# Shaping a nanobody against a DUF2513 protein

The target is a DUF2513 domain-containing protein from Pigmentiphaga litoralis: MQRDSHTVVLLLRLLREAETSYVGTTALSEGLADIAGDDDVPEGWTQHHLEIMSDIGLVKPKHPGPVTSSTEWRLAWEGYNAVEDSGDDDEDDDTLDD

The starting binder, a nanobody numbered sequentially along its chain, is: EVQLVESGGGLVQTGDSLRLSCAASGSSGRIYTMAWFRQAPGKQRELVARVDSGGNTVYADFAKVRFTISRDTAKQTVYLQMSSLRPEDTAVYYCAVVWRASLYWGQGTQVTVSS

The predicted pose of the binder on its target:
């Protein structure tokens, strides 16, 4: 299985742009597909990454309990810190940082 | 790029202790969260414990009593002290860190607990 670090960054950005509103798993999948230029995101891909991100403390589900395809998500405190210190405020700028 | 090197795994007996270490190299700047996950054969990878940049810890239920996570920020190293090991703790243990909004994984270290 390939590394999914890029997906994590994209999901954090999608949630950051929603500014603390809860965002459903399906909407996040649509956002990933738009960013990647794909019409389809593999089934379960977004939910899998959100579950891992929740385990490591970057996001929280709206309600505790079993995660489903209808689960809604928001940034946790460390998710906010991670996306802000990654230079996300600069990602709208045409910066050539590598 | 961040590179993670785990060490400290091995074959031990029920009731033994092990200390896992994971050193993060190649990162400049803050590592926010450092964590241990484990994966037994045929099972999904599961959180064991995590520690954030402020030193706050979270443990999985199976780890709360027997395992202790800690980090050394100067060395950018995370440790997992495992005590009272049981055969069900047999798994590959993976280090994970959050750096610059990305999640990085180590190669894993095998822990095998014989009965």
């Amino acid at each position: 299985m390939q590394r999914d670090s890029h997906t994590v960054v994209l999901l954090l950005r999608l949630l950051r742009e929603a500014e603390t509103s809860y965002v459903g798993t399906t909407a996040l999948s649509e956002g990933l597909a738009d960013i990647a230029g794909d019409d389809d995101v593999p089934e379960g891909w977004t939910q899998h990454h959100l579950e891992i991100m929740s385990d490591i403390g970057l996001v929280k589900p709206k309600h505790p309990g079993p995660v489903t395809s209808s689960t809604e998500w928001r940034l946790a405190w460390e998710g906010y810190n991670a996306v802000e210190d990654s230079g996300d405020d600069d990602e709208d700028d045409d910066t050539l940082d590598d | 790029e961040v590179q993670l090197v785990e060490s400290g795994g091995g074959l031990v007996q029920t009731g033994d202790s092990l200390r896992l270490s994971c050193a993060a190299s190649g990162s400049s700047g803050r590592i926010y969260t450092m964590a241990w996950f484990r994966q037994a054969p045929g099972k999904q990878r599961e959180l064991v414990a995590r520690v954030d940049s402020g030193g706050n810890t979270v443990y999985a239920d199976f780890a709360k009593v027997r395992f202790t996570i800690s980090r050394d920020t100067a060395k950018q190293t995370v440790y997992l002290q495992m005590s009272s090991l049981r055969p069900e703790d047999t798994a590959v243990y993976y280090c994970a860190v959050v750096w610059r909004a990305s999640l990085y994984w180590g190669q894993g270290t095998q822990v095998t607990v014989s009965s």

Every structure and binding outcome here comes from computation, not from experiment.

## CDR3 and the target's hydrophobic residues

The first candidate, V98D+L103F in the binder, is predicted to weaken binding to the target. In the parent sequence, meaning the best design so far, binder Val98 rests against target Ile56 and Leu58, while binder Leu103 meets target Val8. The mutant cannot be placed reliably on the target. A charge among nonpolar side chains is probably costly, and the phenylalanine ring may fit poorly, but the two effects cannot be separated.

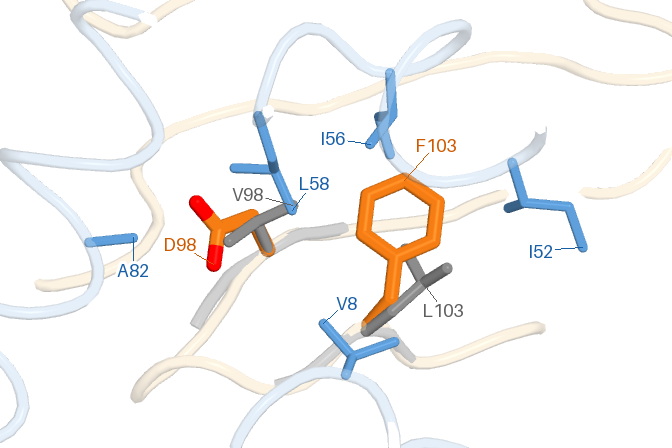
V98D+L103F is overlaid on the parent's pose, with old side chains in gray, new ones in orange, and target Val8, Ile52, Ile56, Leu58 and Ala82 in blue. The close-ups each come from a single predicted structure, whose polar contacts are dashed; some don't hold up in repeat predictions, and the text doesn't count them.

What is modeled next is L103H+Y104K, and it appears to impair binding. Binder Tyr104 has no consistent target partner at this stage, whereas Leu103 contacts target Val8. No dependable pose emerges, so the idea that a polar histidine ill suits this nonpolar spot remains an inference.

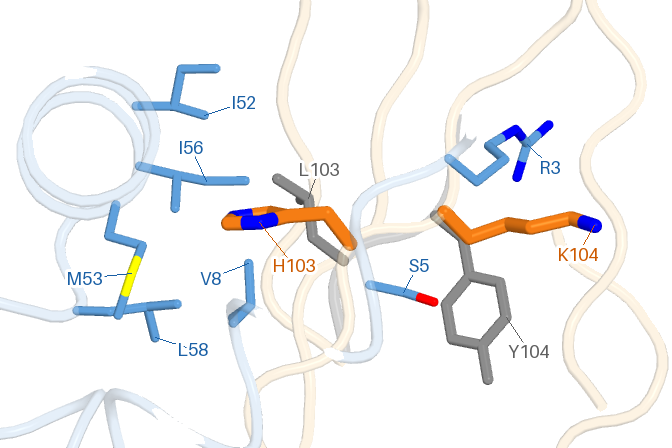
L103H+Y104K is overlaid on the parent's pose near target Ser5, Val8, Ile52 and Ile56.

I'd call T33M+L103A a loser for predicted binding. Binder Thr33, in CDR1, lies against target Ile56, and methionine needs more room there. Alanine at binder position 103 removes most of the side chain that reaches target Val8. Either change could explain why the modeled complex becomes uncertain, and the starting design remains the parent sequence.

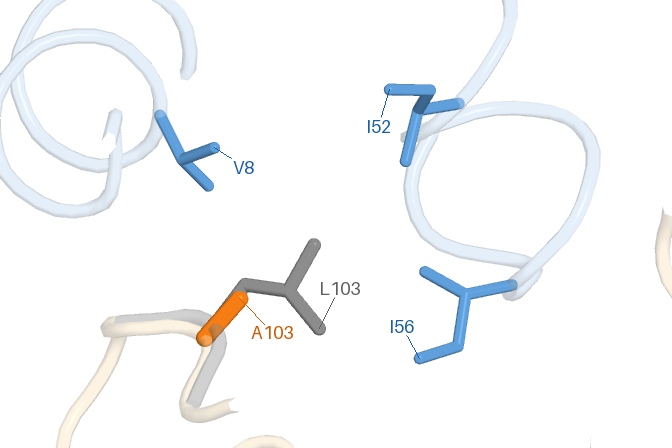
L103A is overlaid on the parent's pose beside target Val8, Ile52 and Ile56.

## Around target Ser5, Val9 and Glu78

D52A+S102N in the binder is expected to leave binding about as it is. Binder Ala52 still touches target Glu78, without the like charge that Asp52 brings close to it. Binder Asn102 settles against target Ser5 and Val9, which serine only grazes. Both changes look helpful on paper, yet together they bring no clear gain, and neither is kept.

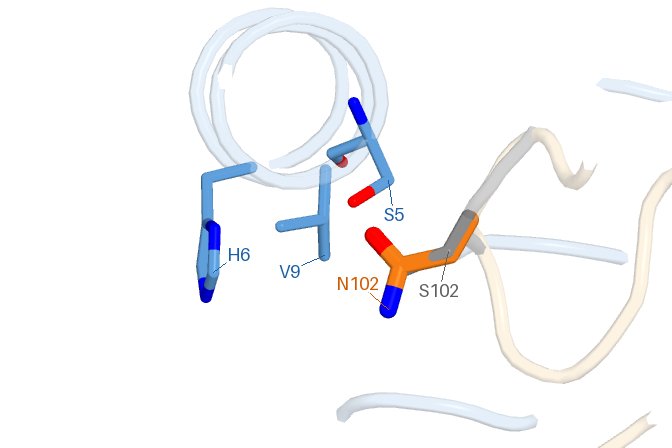
S102N is shown with target Ser5, His6 and Val9.

Modeled on its own, S102G appears to enhance binding greatly. Glycine, like serine, only brushes target Ser5 and Val9, and the gains come elsewhere. Binder Tyr32 now reaches target Glu78, binder Ser53 adds a backbone hydrogen bond to that glutamate, and binder Tyr104 meets target Ser5. Glycine permits backbone angles that other residues resist, so it may let CDR3 seat the nanobody better. This candidate becomes the parent sequence.

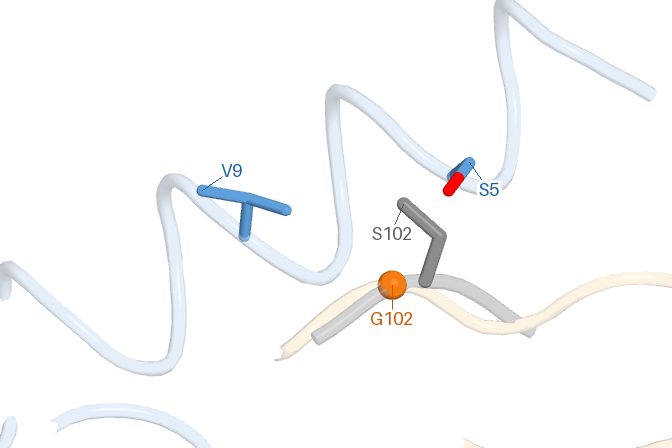
S102G is shown with target Ser5 and Val9.

I'd count G102N as a large loss in predicted binding. Binder Asn102 makes firmer contact with target Ser5 than glycine does, but binder Tyr104 loses its hold on that serine. Together with the earlier serine and asparagine designs, this suggests that flexibility or small size at position 102 matters more than direct contact.

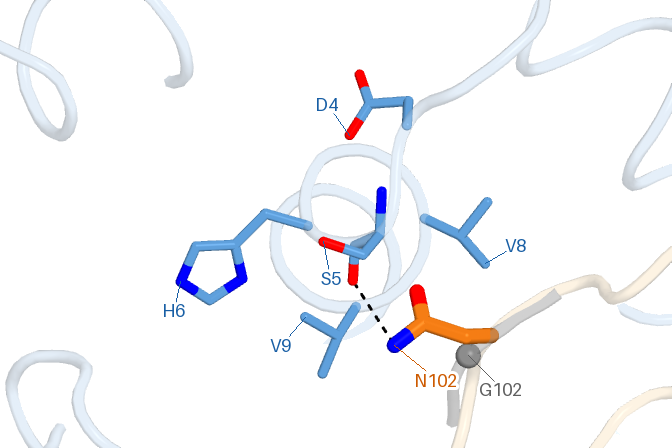
G102N is shown with target Asp4, Ser5, His6, Val8 and Val9.

Y32W in the binder leaves computed binding essentially unchanged. Tryptophan reproduces the tyrosine's contacts with target Glu78, Asn81, Ala82 and Asp85, including the hydrogen bond to Asp85. Elsewhere, binder Arg100 gains contact with target Ser86, while binder Tyr104 parts from target Ser5. Either aromatic hydrogen-bond donor seems acceptable, and the parent sequence keeps tyrosine.

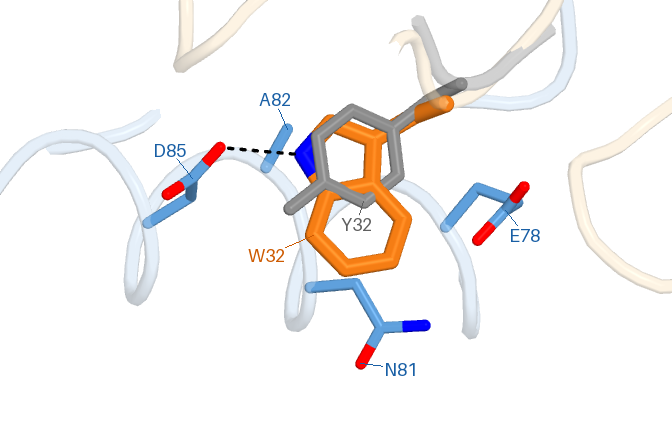
Y32W is shown with target Glu78, Asn81, Ala82 and Asp85.

## The surface around target Ile56 and Val8

The pair modeled here is T33L+D52G, and it appears to impair binding severely. In the parent sequence, binder Thr33 contacts target Ile56 and binder Asp52 lies against target Glu78. The mutant has no trustworthy placement. Any relief from removing the repulsion between the acids is apparently outweighed, perhaps by leucine's bulk or by a looser CDR2.

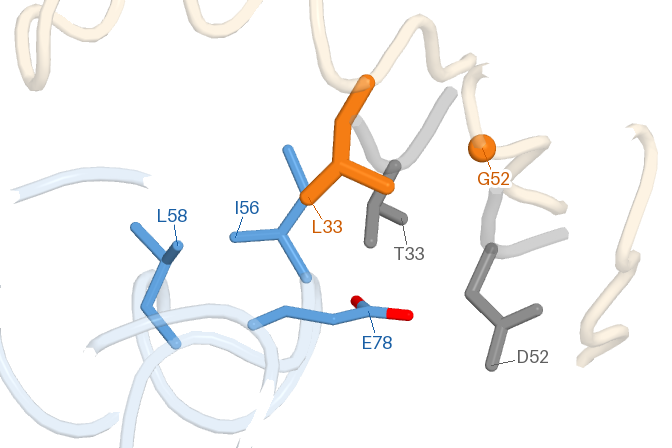
T33L+D52G is shown with target Ile56, Leu58 and Glu78.

I'd call V98R+L103V a heavy loser for predicted binding. Arginine puts a long, charged side chain where binder Val98 meets target Ile56 and Leu58, and valine shortens the binder's reach toward target Val8. No convincing complex results. Both signs of charge have now fared poorly at position 98, though each comes with a mutation at 103 that could be responsible.

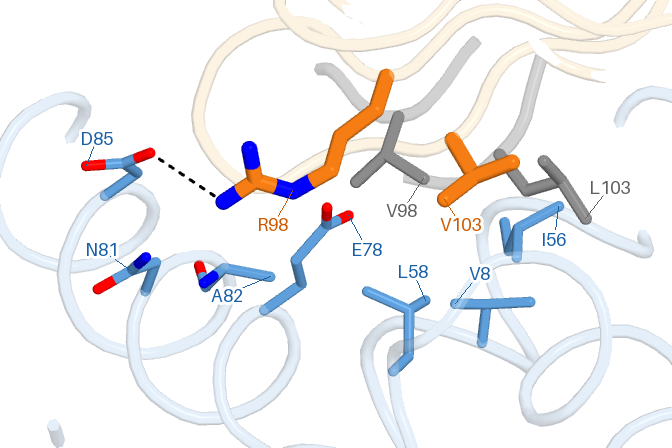
V98R+L103V is shown with target residues including Val8, Ile56, Leu58 and Ala82.

V98T+Y104F in the binder is predicted to weaken binding sharply. Binder Thr98 keeps the contacts with target Ile56 and Leu58, but binder Phe104 only skims target Ser5. Target Glu78 loses its contact with binder Tyr32 and its hydrogen bond to the backbone of binder Ser53, and binder Arg50 leaves target Gly57. Adding a hydroxyl at one site and removing it at another looks conservative, yet the pair seems to disturb distant contacts.

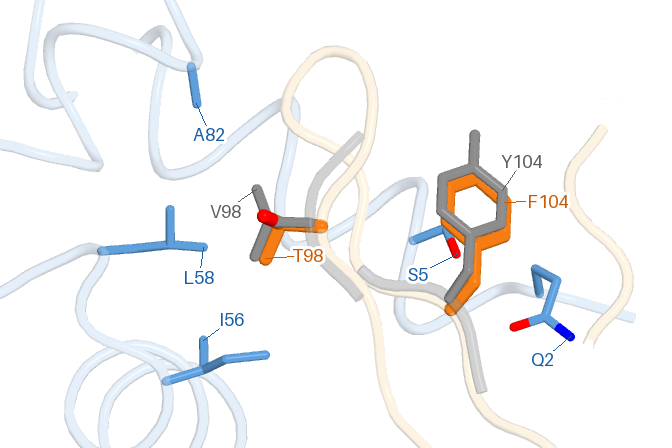
V98T+Y104F is shown with target Gln2, Ser5, Ile56, Leu58 and Ala82.

When R100H+L103G is modeled, binding appears to suffer badly. Binder Arg100 forms a salt bridge with target Asp89 in the parent sequence, and a shorter, mostly neutral histidine is unlikely to replace it. Glycine at binder position 103 leaves no side chain for target Val8. The mutant's position on the target is unresolved, and both losses may contribute.

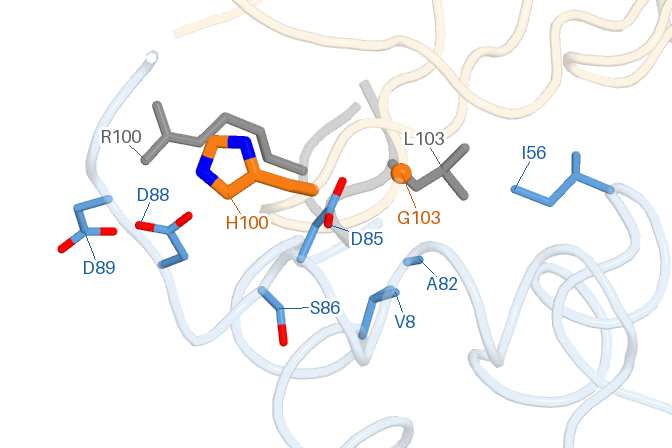
R100H+L103G is shown with target residues including Val8, Ile56, Ser86 and Asp89.

I'd rate T33L alone a major setback for predicted binding. With binder Thr33 replaced beside target Ile56, the nanobody again finds no reliable pose, so leucine does this harm without D52G. A hydrophobic neighbor does not always call for a larger hydrophobic residue. The site probably needs threonine's compact shape, its hydroxyl or both, which also fits the earlier methionine candidate.

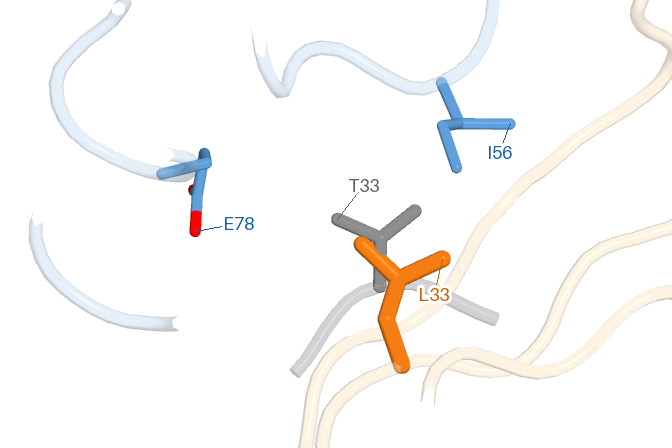
T33L is shown with target Ile56 and Glu78.

L103A alone in the binder is expected to weaken binding greatly. Trimming the leucine that touches target Val8 is enough to leave the complex poorly defined. Candidates carrying phenylalanine, histidine, valine or glycine here also lose ground, albeit with companion mutations. The simplest reading is that this spot suits leucine's particular length and nonpolar shape. The parent sequence still carries only S102G.

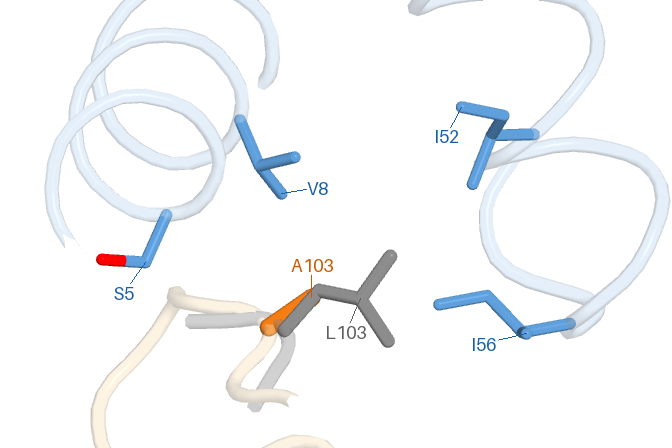
L103A is shown with target Ser5, Val8, Ile52 and Ile56.

## The edges of CDR1 and CDR2

What is modeled in this case is R30K+G55L, and it appears to enhance binding. Binder Arg30 forms a salt bridge with target Asp85 in the starting design, but has no stable contact in the current parent sequence. Lys30 only just reaches that aspartate, and binder position 55 has no steady partner before or after. Binder Thr33 does gain a backbone hydrogen bond to target Glu78, which suggests an indirect adjustment of the loops. Neither mutation can take sole credit, and both are carried forward.

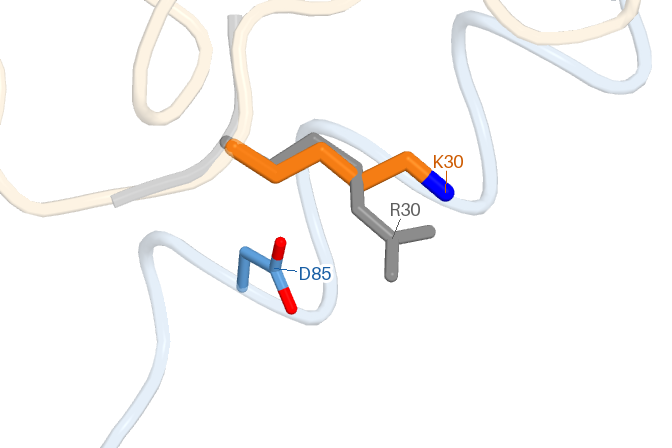
R30K is shown with target Asp85.

I'd call V58A a winner for predicted binding. Neither valine nor alanine at binder position 58 makes lasting contact with the target. Instead, target Ile56 changes partners, gaining binder Leu103 and losing binder Ala35 and Val98. The nanobody may sit a little differently, but these contacts do not explain the improvement. V58A joins the parent sequence.

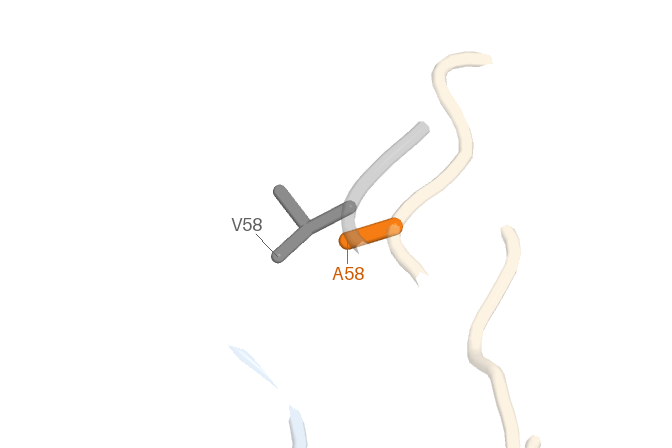
V58A is shown with no target residue close enough to be drawn.

## Near target Asp85, Val9 and Asp55

Y32F+A101E in the binder is predicted to weaken binding by a wide margin. Lacking the hydroxyl, binder Phe32 keeps target Asn81 and Ala82 but loses Glu78 and Asp85, including the hydrogen bond. Binder Glu101 still touches target Val9 and Val83 and adds a salt bridge to target Arg13, yet it loses alanine's backbone hydrogen bond with Val9.

Binder Ala35 and Val98 return to target Ile56, while binder Thr33 loses its hydrogen bond to that residue's backbone and binder Ser53 loses its backbone bond to target Glu78. The new salt bridge apparently cannot repay these losses, although the cost cannot be divided between the mutations.

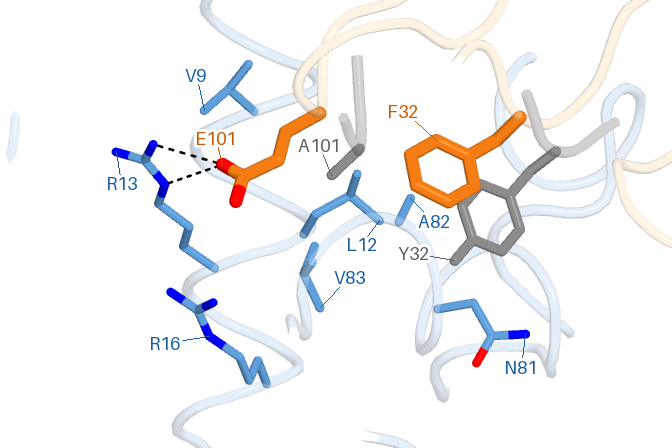
Y32F+A101E is shown with target residues including Val9, Arg13, Asn81, Ala82 and Val83.

The charge reversal R50E, once modeled, appears to impair binding severely. Binder Arg50 lies along target Asp55, Ile56 and Gly57 and donates a hydrogen bond to the backbone of Asp55. Glutamate cannot donate that bond and would bring negative charge toward an acidic residue, which probably explains why no credible pose remains. The parent sequence keeps arginine.

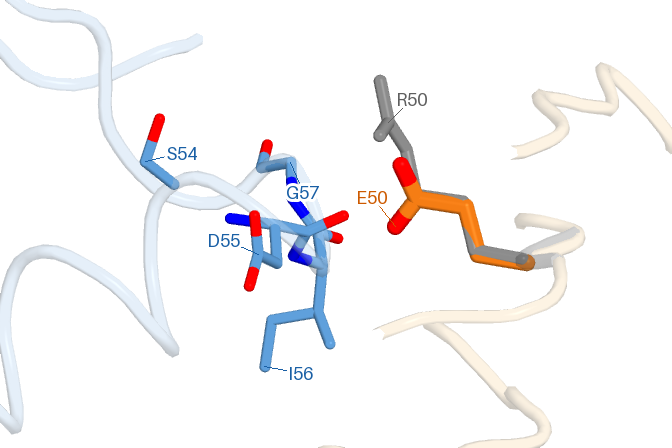
R50E is overlaid on the parent's pose beside target Ser54, Asp55, Ile56 and Gly57.

## The whole interface

The best design overall carries R30K+G55L+V58A+S102G. It is predicted to bind far better than the starting nanobody, with moderate confidence in the modeled interface.

Its sequence is: EVQLVESGGGLVQTGDSLRLSCAASGSSGKIYTMAWFRQAPGKQRELVARVDSGLNTAYADFAKVRFTISRDTAKQTVYLQMSSLRPEDTAVYYCAVVWRAGLYWGQGTQVTVSS

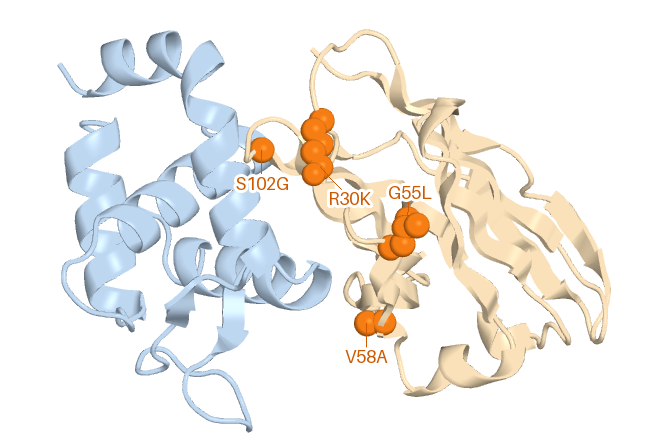
The final complex shows the target in pale blue and the binder in pale orange, with side chains that differ from the start as orange spheres.

The predictions favor a binder that covers the target's nonpolar residues with closely fitting side chains. Binder Leu103 spans target Val8 and Ile56, binder Val98 meets target Leu58, and binder Ala101 touches target Val9 and Val83. The nanobody's framework residues Phe37, Leu47 and Trp105 extend this surface across target Ile52, Asp55 and Ile56, though no candidate tests them. Glycine is favored at binder position 102, between residues whose backbones hydrogen-bond to target Val9 and Ser5.

Around that core, the predictions favor hydrogen-bond donors facing the target's acids and backbone. The binder is best served by tyrosine or tryptophan at position 32 for target Asp85, compact Thr33 and Ser53 for target Glu78, and Arg50 for the backbone of target Asp55. Binder Lys30 with Leu55, and Ala58, are also favored despite little direct contact.

The predictions most clearly disfavor leucine at binder position 33, glutamate at 50, asparagine in place of Gly102 and alanine at 103. On the weaker evidence of paired mutations, they also argue against polar or charged residues at 98, and against giving up established hydrogen bonds for a new salt bridge.